Antibody variants against an HTH arsR-type domain-containing protein

The target is an HTH arsR-type domain-containing protein: MTIEYKTYAKCLKVLSDETRLEIMDLLSEGEMCACALLDQFSITQPTLSYHMKMMKDCGLVDSRKDGIWVKYSVNHEKLDELKDFFQTMAKQSTTV

The starting antibody Fv, with its heavy chain (HC) and light chain (LC) each numbered sequentially: VH: QVQLQQSGPRLVRPSQTLSLTCAISGDSISRKRNIWSWIRQSPSRGLEWLGRTNYRSSWRNEYAVSVKSRITVNPDTSRNQFTLQLNSVTPEDTALYYCARFKYGDRMSAFDYWGQGTLVTVSS VL: QSALTQPASVSGSPGQSITISCTGTSSVGVDIDSVTWYQQHPDKAPKVLLYYVSIRASGVSSRFSGSKSGNTASLTISGLQAEDQADYHCSSRGSSGIRVFGGGTKLTVL

Co-folded model of the target and the binder:
């Protein structure tokens, strides 16, 4: 796993925002349209677009078009990589 | 089946606090995608959204500007219910009060389940 | 004043088509694409008819249809029936994601 630290740091920097953490948590229950996210959060459409772009650019979230809808989903592979990274560090600290 | 059951007094005197309760069955108030609202209806103003509560790592509330200084919506997870408190009421607060669940997404965007309604009269 | 404007009343005869409008006011930002229509019979809570302007809720007759043009959403009821006599409400997302309602329209079937 070479050069993964740069990717992990980018994802962690994006997740260091309360709103983006909450969006990730909501999306973990399934795919959601932008419209549904606007109903959940009292934020403007440009503000939502900014958050979603940051999560997409770092690979935490995928988007697709479904007719007139833009739908977002969690990239579970990326989350599993981050989970495994942290889990590995935690186990190594206890093996003495 | 989701059901919303309202309770509370029907007569409140001016300057007092209006307090109503909405008990939920068939759903959980703390489910991350649930939004729970209070809406009132009067002949002169029609339907008026008052406020909502929903859970996102903590309880989050939003209130209509017209009542923001006087309203509180309180969730109670242990009883699976939420309450409306409207302080300093006047006769203009006389209305039929509803609680409702907001369902959102590509399969619905609406208040899909409503309580039975409570007609509250504010009068001396 | 309501952020969404509806006519106070409309009327039609059985078999006719009628249209109820819901227009956002210029002073209040509303998301016309989020318009939901409700039907309310006397002494009952509102029931959803259409959401996102034109998508029918489950079990709603195809006689109910929706459209938009500019800042106006419209509900059309074709083949008007006596049981369509009710109040009709539009609702949409206002600024900051809160929901707002129109003033309501009383439909009389003559």
């Amino acid at each position: 796993m070479t050069i993964e630290y740069k990717t992990y740091a980018k994802c962690l920097k994006v997740l260091s925002d309360e709103t983006r953490l909450e969006i990730m948590d909501l999306l973990s229950e399934g795919e959601m349209c932008a419209c549904a996210l606007l109903d959940q959060f009292s934020i403007t459409q440009p503000t939502l677009s900014y958050h979603m772009k940051m999560m997409k650019d770092c690979g935490l979230v995928d988007s697709r078009k479904d007719g007139i809808w833009v739908k977002y989903s969690v990239n579970h592979e990326k989350l599993d990589e981050l989970k495994d990274f942290f889990q590995t560090m935690a186990k190594q600290s206890t093996t003495v | 089946q989701v059901q919303l059951q309202q309770s509370g007094p029907r007569l409140v005197r001016p300057s007092q606090t209006l307090s109503l309760t909405c008990a939920i069955s068939g759903d959980s108030i703390s489910r991350k995608r649930n939004i729970w609202s209070w809406i009132r209806q009067s002949p002169s103003r029609g339907l008026e959204w008052l406020g909502r509560t929903n859970y996102r790592s903590s309880w989050r509330n939003e209130y209509a500007v017209s009542v923001k200084s006087r309203i509180t919506v309180n969730p109670d997870t242990s009883r699976n219910q939420f309450t409306l408190q409207l302080n300093s009421v006047t006769p203009e607060d006389t209305a039929l009060y509803y609680c409702a669940r907001f369902k959102y997404g590509d399969r619905m965007s609406a208040f899909d389940y409503w309580g039975q309604g409570t007609l509250v009269t504010v009068s001396s | 004043q309501s952020a969404l404007t509806q006519p106070a009343s409309v009327s039609g005869s059985p078999g006719q088509s009628i249209t109820i409008s819901c227009t956002g006011t210029s002073s209040v930002g509303v998301d016309i694409d989020s318009v939901t229509w409700y039907q309310q019979h006397p002494d009952k809570a509102p029931k959803v008819l259409l959401y996102y302007v034109s998508i029918r809720a489950s079990g709603v007759s195809s006689r109910f249809s929706g459209s938009k043009s500019g800042n106006t959403a419209s509900l059309t009821i074709s083949g008007l029936q006596a049981e369509d006599q009710a109040d009709y409400h539009c609702s949409s997302r206002g600024s900051s994601g809160i929901r707002v309602f129109g003033g309501g329209t009383k439909l009389t079937v003559l």

All structures and binding effects here are computed predictions, not measurements.

Design 1. Q: HC K32, in CDR-H1, forms salt bridges with target D25 and E29. Can you tell whether K to S at this position damages the interface? A: No, predicted binding holds, and the parent stays. S32 hydrogen-bonds to target E29, and HC S57 picks up target D25, which may offset the lost charge pairs.

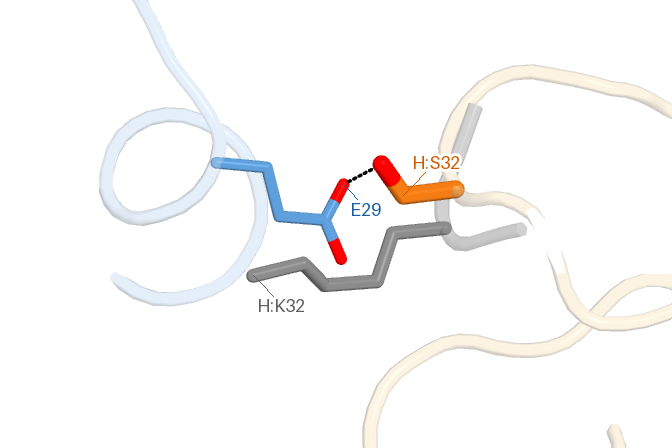
HC K to S at position 32 near target E29, with the old binder overlaid on the new pose (old side chain gray, new orange, target blue). The close-ups each come from a single predicted structure, whose polar contacts are dashed; only those that persist from model to model count as bonds in the text.

Design 2. Q: HC Y104, in CDR-H3, lies against target M32, A36, D39 and Q40, and hydrogen-bonds to Q40. What is the binding outcome of Y to L here? A: A predicted improvement, and this becomes the parent. L104 contacts target L26, D39 and Q40. HC R107 now pairs with target D66 and touches W69, though it nears the like-charged target K71. A compact hydrophobic side chain may suit this patch, and the hydrogen bond seems dispensable.

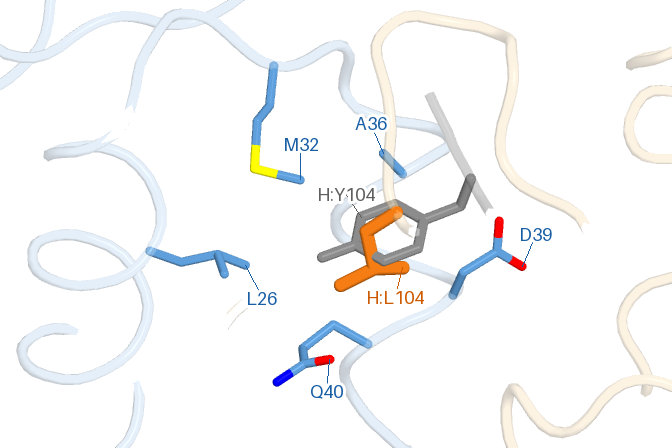
HC Y to L at position 104, with target L26, M32, A36, D39 and Q40.

Design 3. Q: True or false: K to R at HC position 32, which pairs with target D25 and E29, would cost some binding. A: False; modelled binding is retained, and the parent stands. R32 makes both salt bridges, and its backbone bonds to target Q40. Either positive residue appears to serve.

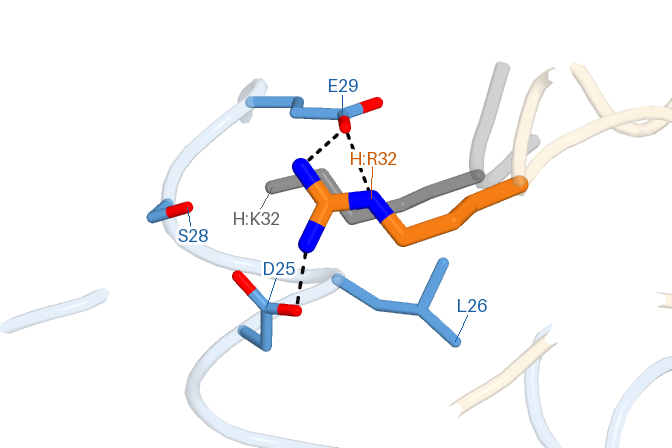
HC K to R at position 32, with target D25, L26, S28 and E29.

Design 4. Q: LC Y52, in CDR-L2, rests on target C35 and W69 and hydrogen-bonds to target D39. Does Y to L here damage the interface? A: No, binding is expected to hold, and we keep the parent. L52 touches the same C35 and W69 without the hydrogen bond, suggesting that the hydroxyl adds little.

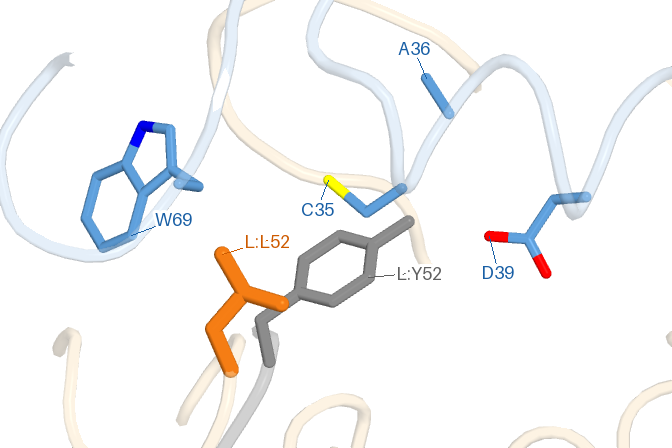
LC Y to L at position 52, with target C35, A36, D39 and W69.

Design 5. Q: LC I55, also in CDR-L2, has no stable target contact in this parent. What comes of I to T at this position? A: No meaningful shift is predicted, so the parent remains. T55 makes no lasting contact either, which probably explains the tolerance.

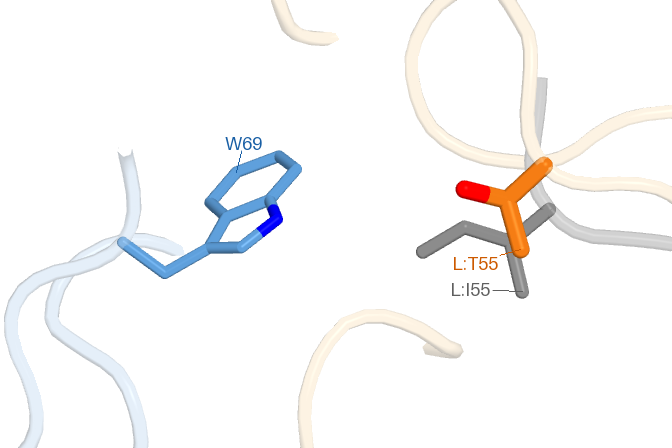
LC I to T at position 55, with target W69.

Design 6. Q: HC M108, in CDR-H3, does not consistently touch the target. True or false: M to P here would weaken binding. A: False; computed binding improves, and the mutation is carried forward. P108 sits against target C35 and W69, LC I55 also reaches W69, and HC G105 gains a hydrogen bond between its backbone and that of target C33. HC D106 and R107 lose their salt bridges, and R107 leaves target W69. Proline restricts the backbone and may hold the loop in a better-fitting shape.

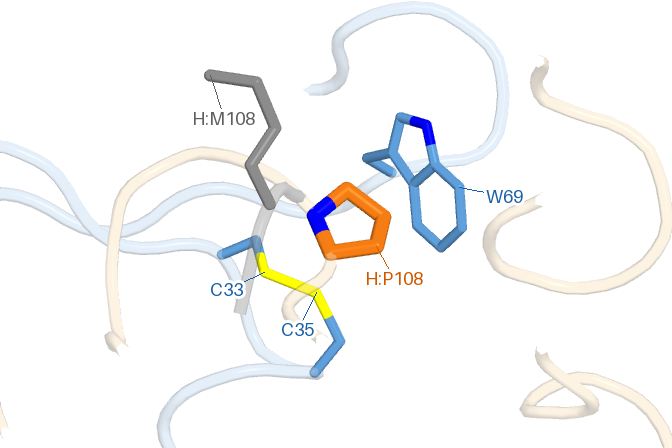
HC M to P at position 108, with target C33, C35 and W69.

Design 7. Q: HC R33, in CDR-H1, bonds to the backbone of target L26 and G30, touches target E29 and M32, and forms a salt bridge with E29. Would you say R to T here harms the interface? A: No, predicted binding holds, leaving the parent in place. T33 keeps only the packing against E29 and M32, while HC D106 regains its salt bridge with target K71. The arginine's polar contacts seem either minor or compensated.

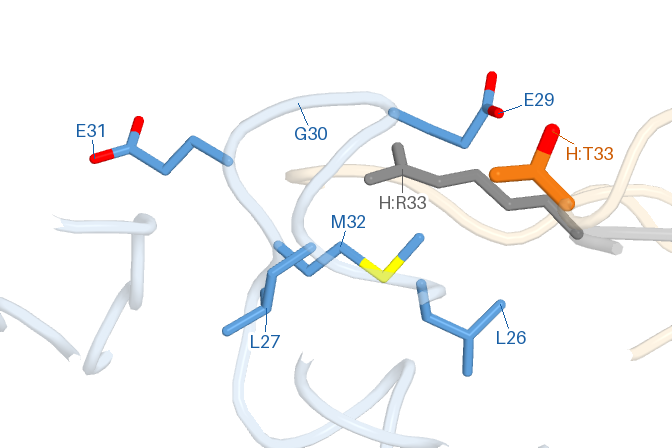
HC R to T at position 33, with target L26, E29, G30 and M32.

Design 8. Q: What is the binding outcome of V to G at LC position 30, a CDR-L1 site with no persistent target contact? A: No real change in the prediction, and no new parent. The glycine also stays clear of the target, so this side chain probably matters little to the interface.

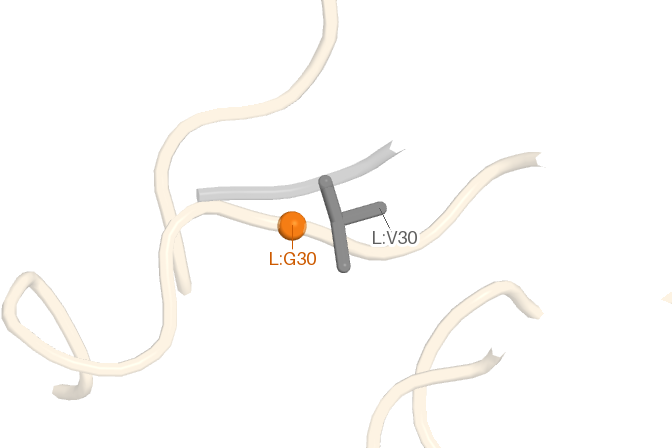
LC V to G at position 30, with no target residue near enough to draw.

Design 9. Q: HC G105, in CDR-H3, bonds backbone to backbone with target C33. True or false: G to Y here would cost some binding. A: False; modelled binding is retained, and the parent keeps its glycine. Y105 loses that bond and only grazes target M32, C33 and A36. New contacts, from HC I35 to target Q40 and HC D106 to target K71, may make up the difference.

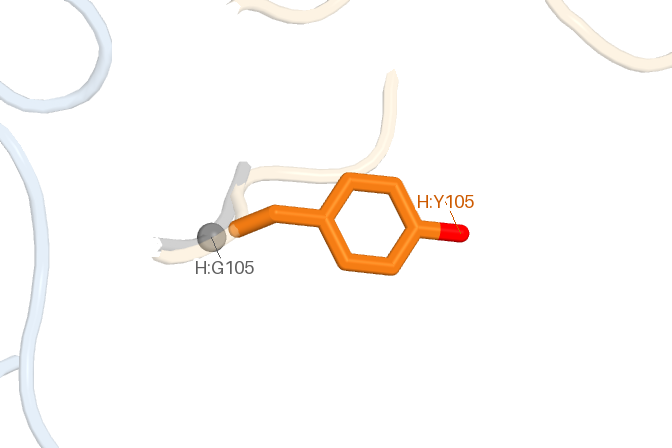
HC G to Y at position 105, with no target residue close enough to show.

Design 10. Q: LC R93, in CDR-L3, leans on target L38 and forms a salt bridge with target D39. Can you tell whether R to H here damages the interface? A: Yes, predicted binding suffers, and the mutation is dropped. H93 touches both residues and hydrogen-bonds to D39. Histidine is mostly neutral, and its hydrogen bond probably cannot replace the charge pair.

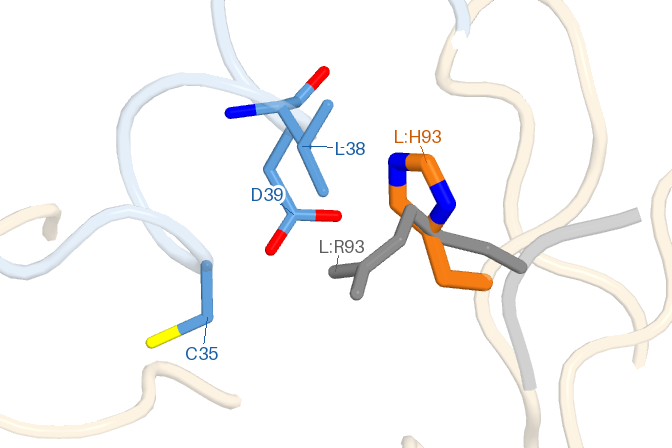
LC R to H at position 93, with target C35, L38 and D39.

Design 11. Q: HC D106, in CDR-H3, lies near the like-charged target E31 and bonds through its backbone to target K71. What does D to S here do to binding? A: No meaningful shift is computed, so the parent stays. S106 removes the charge and keeps the backbone bond, suggesting that any repulsion costs little overall.

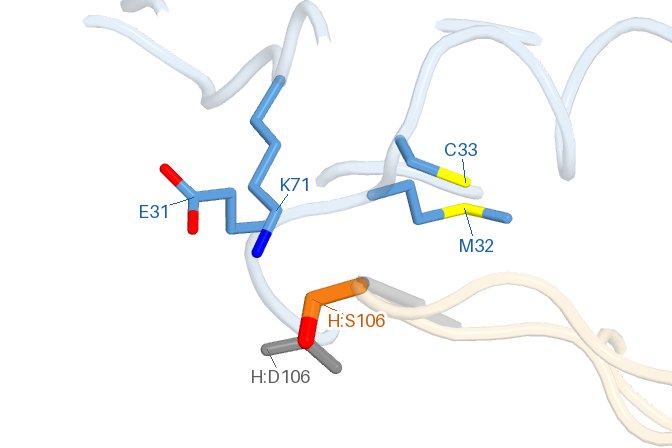
HC D to S at position 106, with target E31, M32, C33 and K71.

Design 12. Q: HC R52, in CDR-H2, hydrogen-bonds to target S42 and to the backbone of target D39 and Q40. True or false: R to G here would sacrifice some binding. A: True; predicted binding falls, and the arginine stays. G52 has no stable target contact, and HC K32 and R60 each lose a salt bridge, although HC S109 gains a bond to target D39. The long arginine probably anchors the antibody at this end of the target helix.

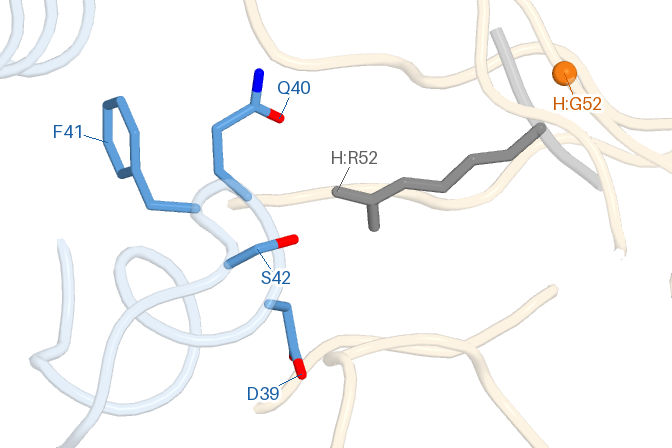
HC R to G at position 52, with target D39, Q40, F41 and S42.

Design 13. Q: Return to LC R93, which touches target L38 and pairs with target D39. Does R to L here damage the interface? A: Yes, binding is expected to suffer, and the parent is kept. L93 still meets L38 but loses D39. Both replacements preserve packing and remove the salt bridge, which points to charge as the important feature.

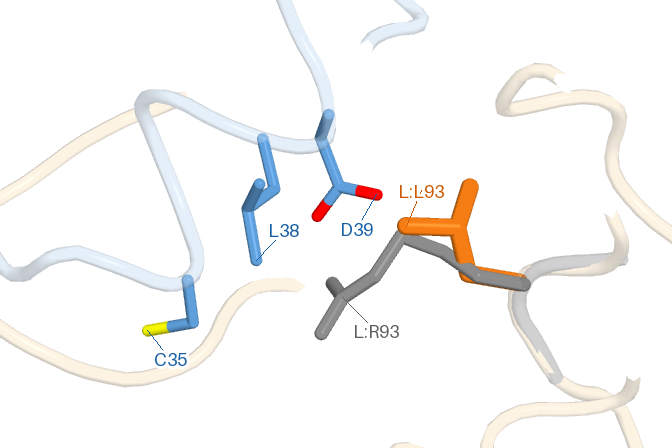
LC R to L at position 93, with target C35, L38 and D39.

Design 14. Q: HC N54, in CDR-H2, hydrogen-bonds to target Q40. What is the binding outcome of N to F here? A: A modelled improvement, giving a new parent. F54 rests against Q40, while HC R56 now hydrogen-bonds to Q40 and touches target L26. Some contacts go, including that of HC R52 with target S42. The ring likely adds packing while its neighbor satisfies the glutamine's polar group.

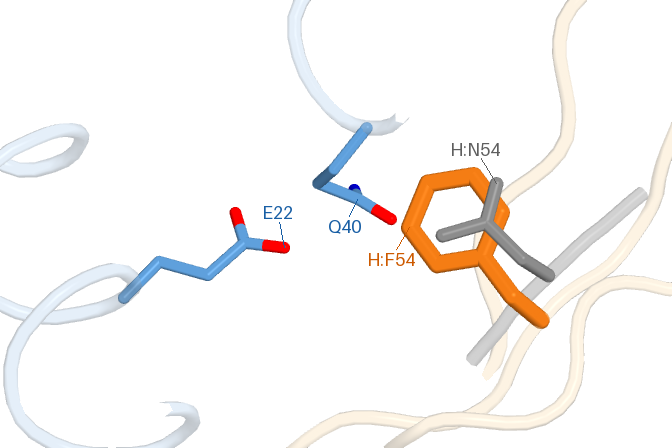
HC N to F at position 54, with target E22 and Q40.

Design 15. Q: HC R56, in CDR-H2, contacts target E22 and L26, with a salt bridge to E22 and a hydrogen bond to target Q40. True or false: R to Y here would cost some binding. A: True; computed binding drops, and the parent stands. Y56 touches target E22, D25, L26 and F41 and bonds to the backbone of E22 and L26. This broader contact apparently fails to repay the lost salt bridge and Q40 bond.

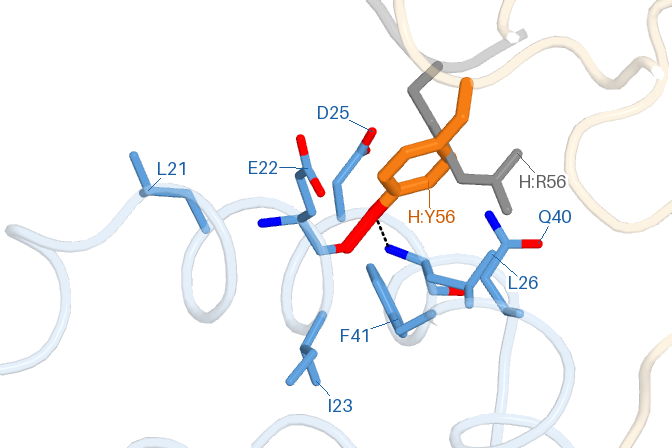
HC R to Y at position 56, with target E22, D25, L26, Q40 and F41.

The best overall is design 14, which carries three HC mutations: N to F at position 54, Y to L at position 104 and M to P at position 108. Its predicted binding is far better than that of the starting design, with moderate confidence in the modelled interface.

Its sequence is: VH: QVQLQQSGPRLVRPSQTLSLTCAISGDSISRKRNIWSWIRQSPSRGLEWLGRTFYRSSWRNEYAVSVKSRITVNPDTSRNQFTLQLNSVTPEDTALYYCARFKLGDRPSAFDYWGQGTLVTVSS VL: QSALTQPASVSGSPGQSITISCTGTSSVGVDIDSVTWYQQHPDKAPKVLLYYVSIRASGVSSRFSGSKSGNTASLTISGLQAEDQADYHCSSRGSSGIRVFGGGTKLTVL

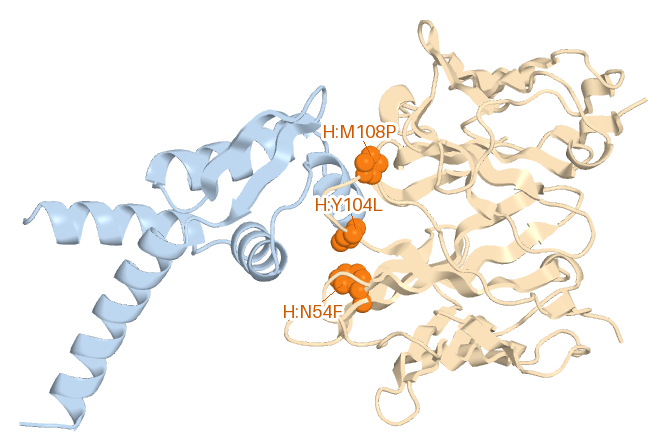
The whole final complex, with the target pale blue, the binder pale orange and side chains that differ from the start as orange spheres.

So what does this target want from a binder? The predictions favor arginine at three sites: LC 93 facing target D39, HC 56 facing target E22 and Q40, and HC 52 reaching the backbone of target D39 and Q40. Around these they favor nonpolar packing: an aromatic ring at HC 54 against target Q40, leucine at HC 104 against target M32, A36 and Q40, and proline at HC 108 against target C35 and W69.

HC positions 32, 33, 105 and 106 and LC positions 30, 52 and 55 each tolerate the mutations tried, without predicted gain, so not every salt bridge or hydrogen bond appears essential. What the predictions disfavor is trading any of those three arginines for the uncharged or mostly neutral residues tried, even when the replacement touches more of the target.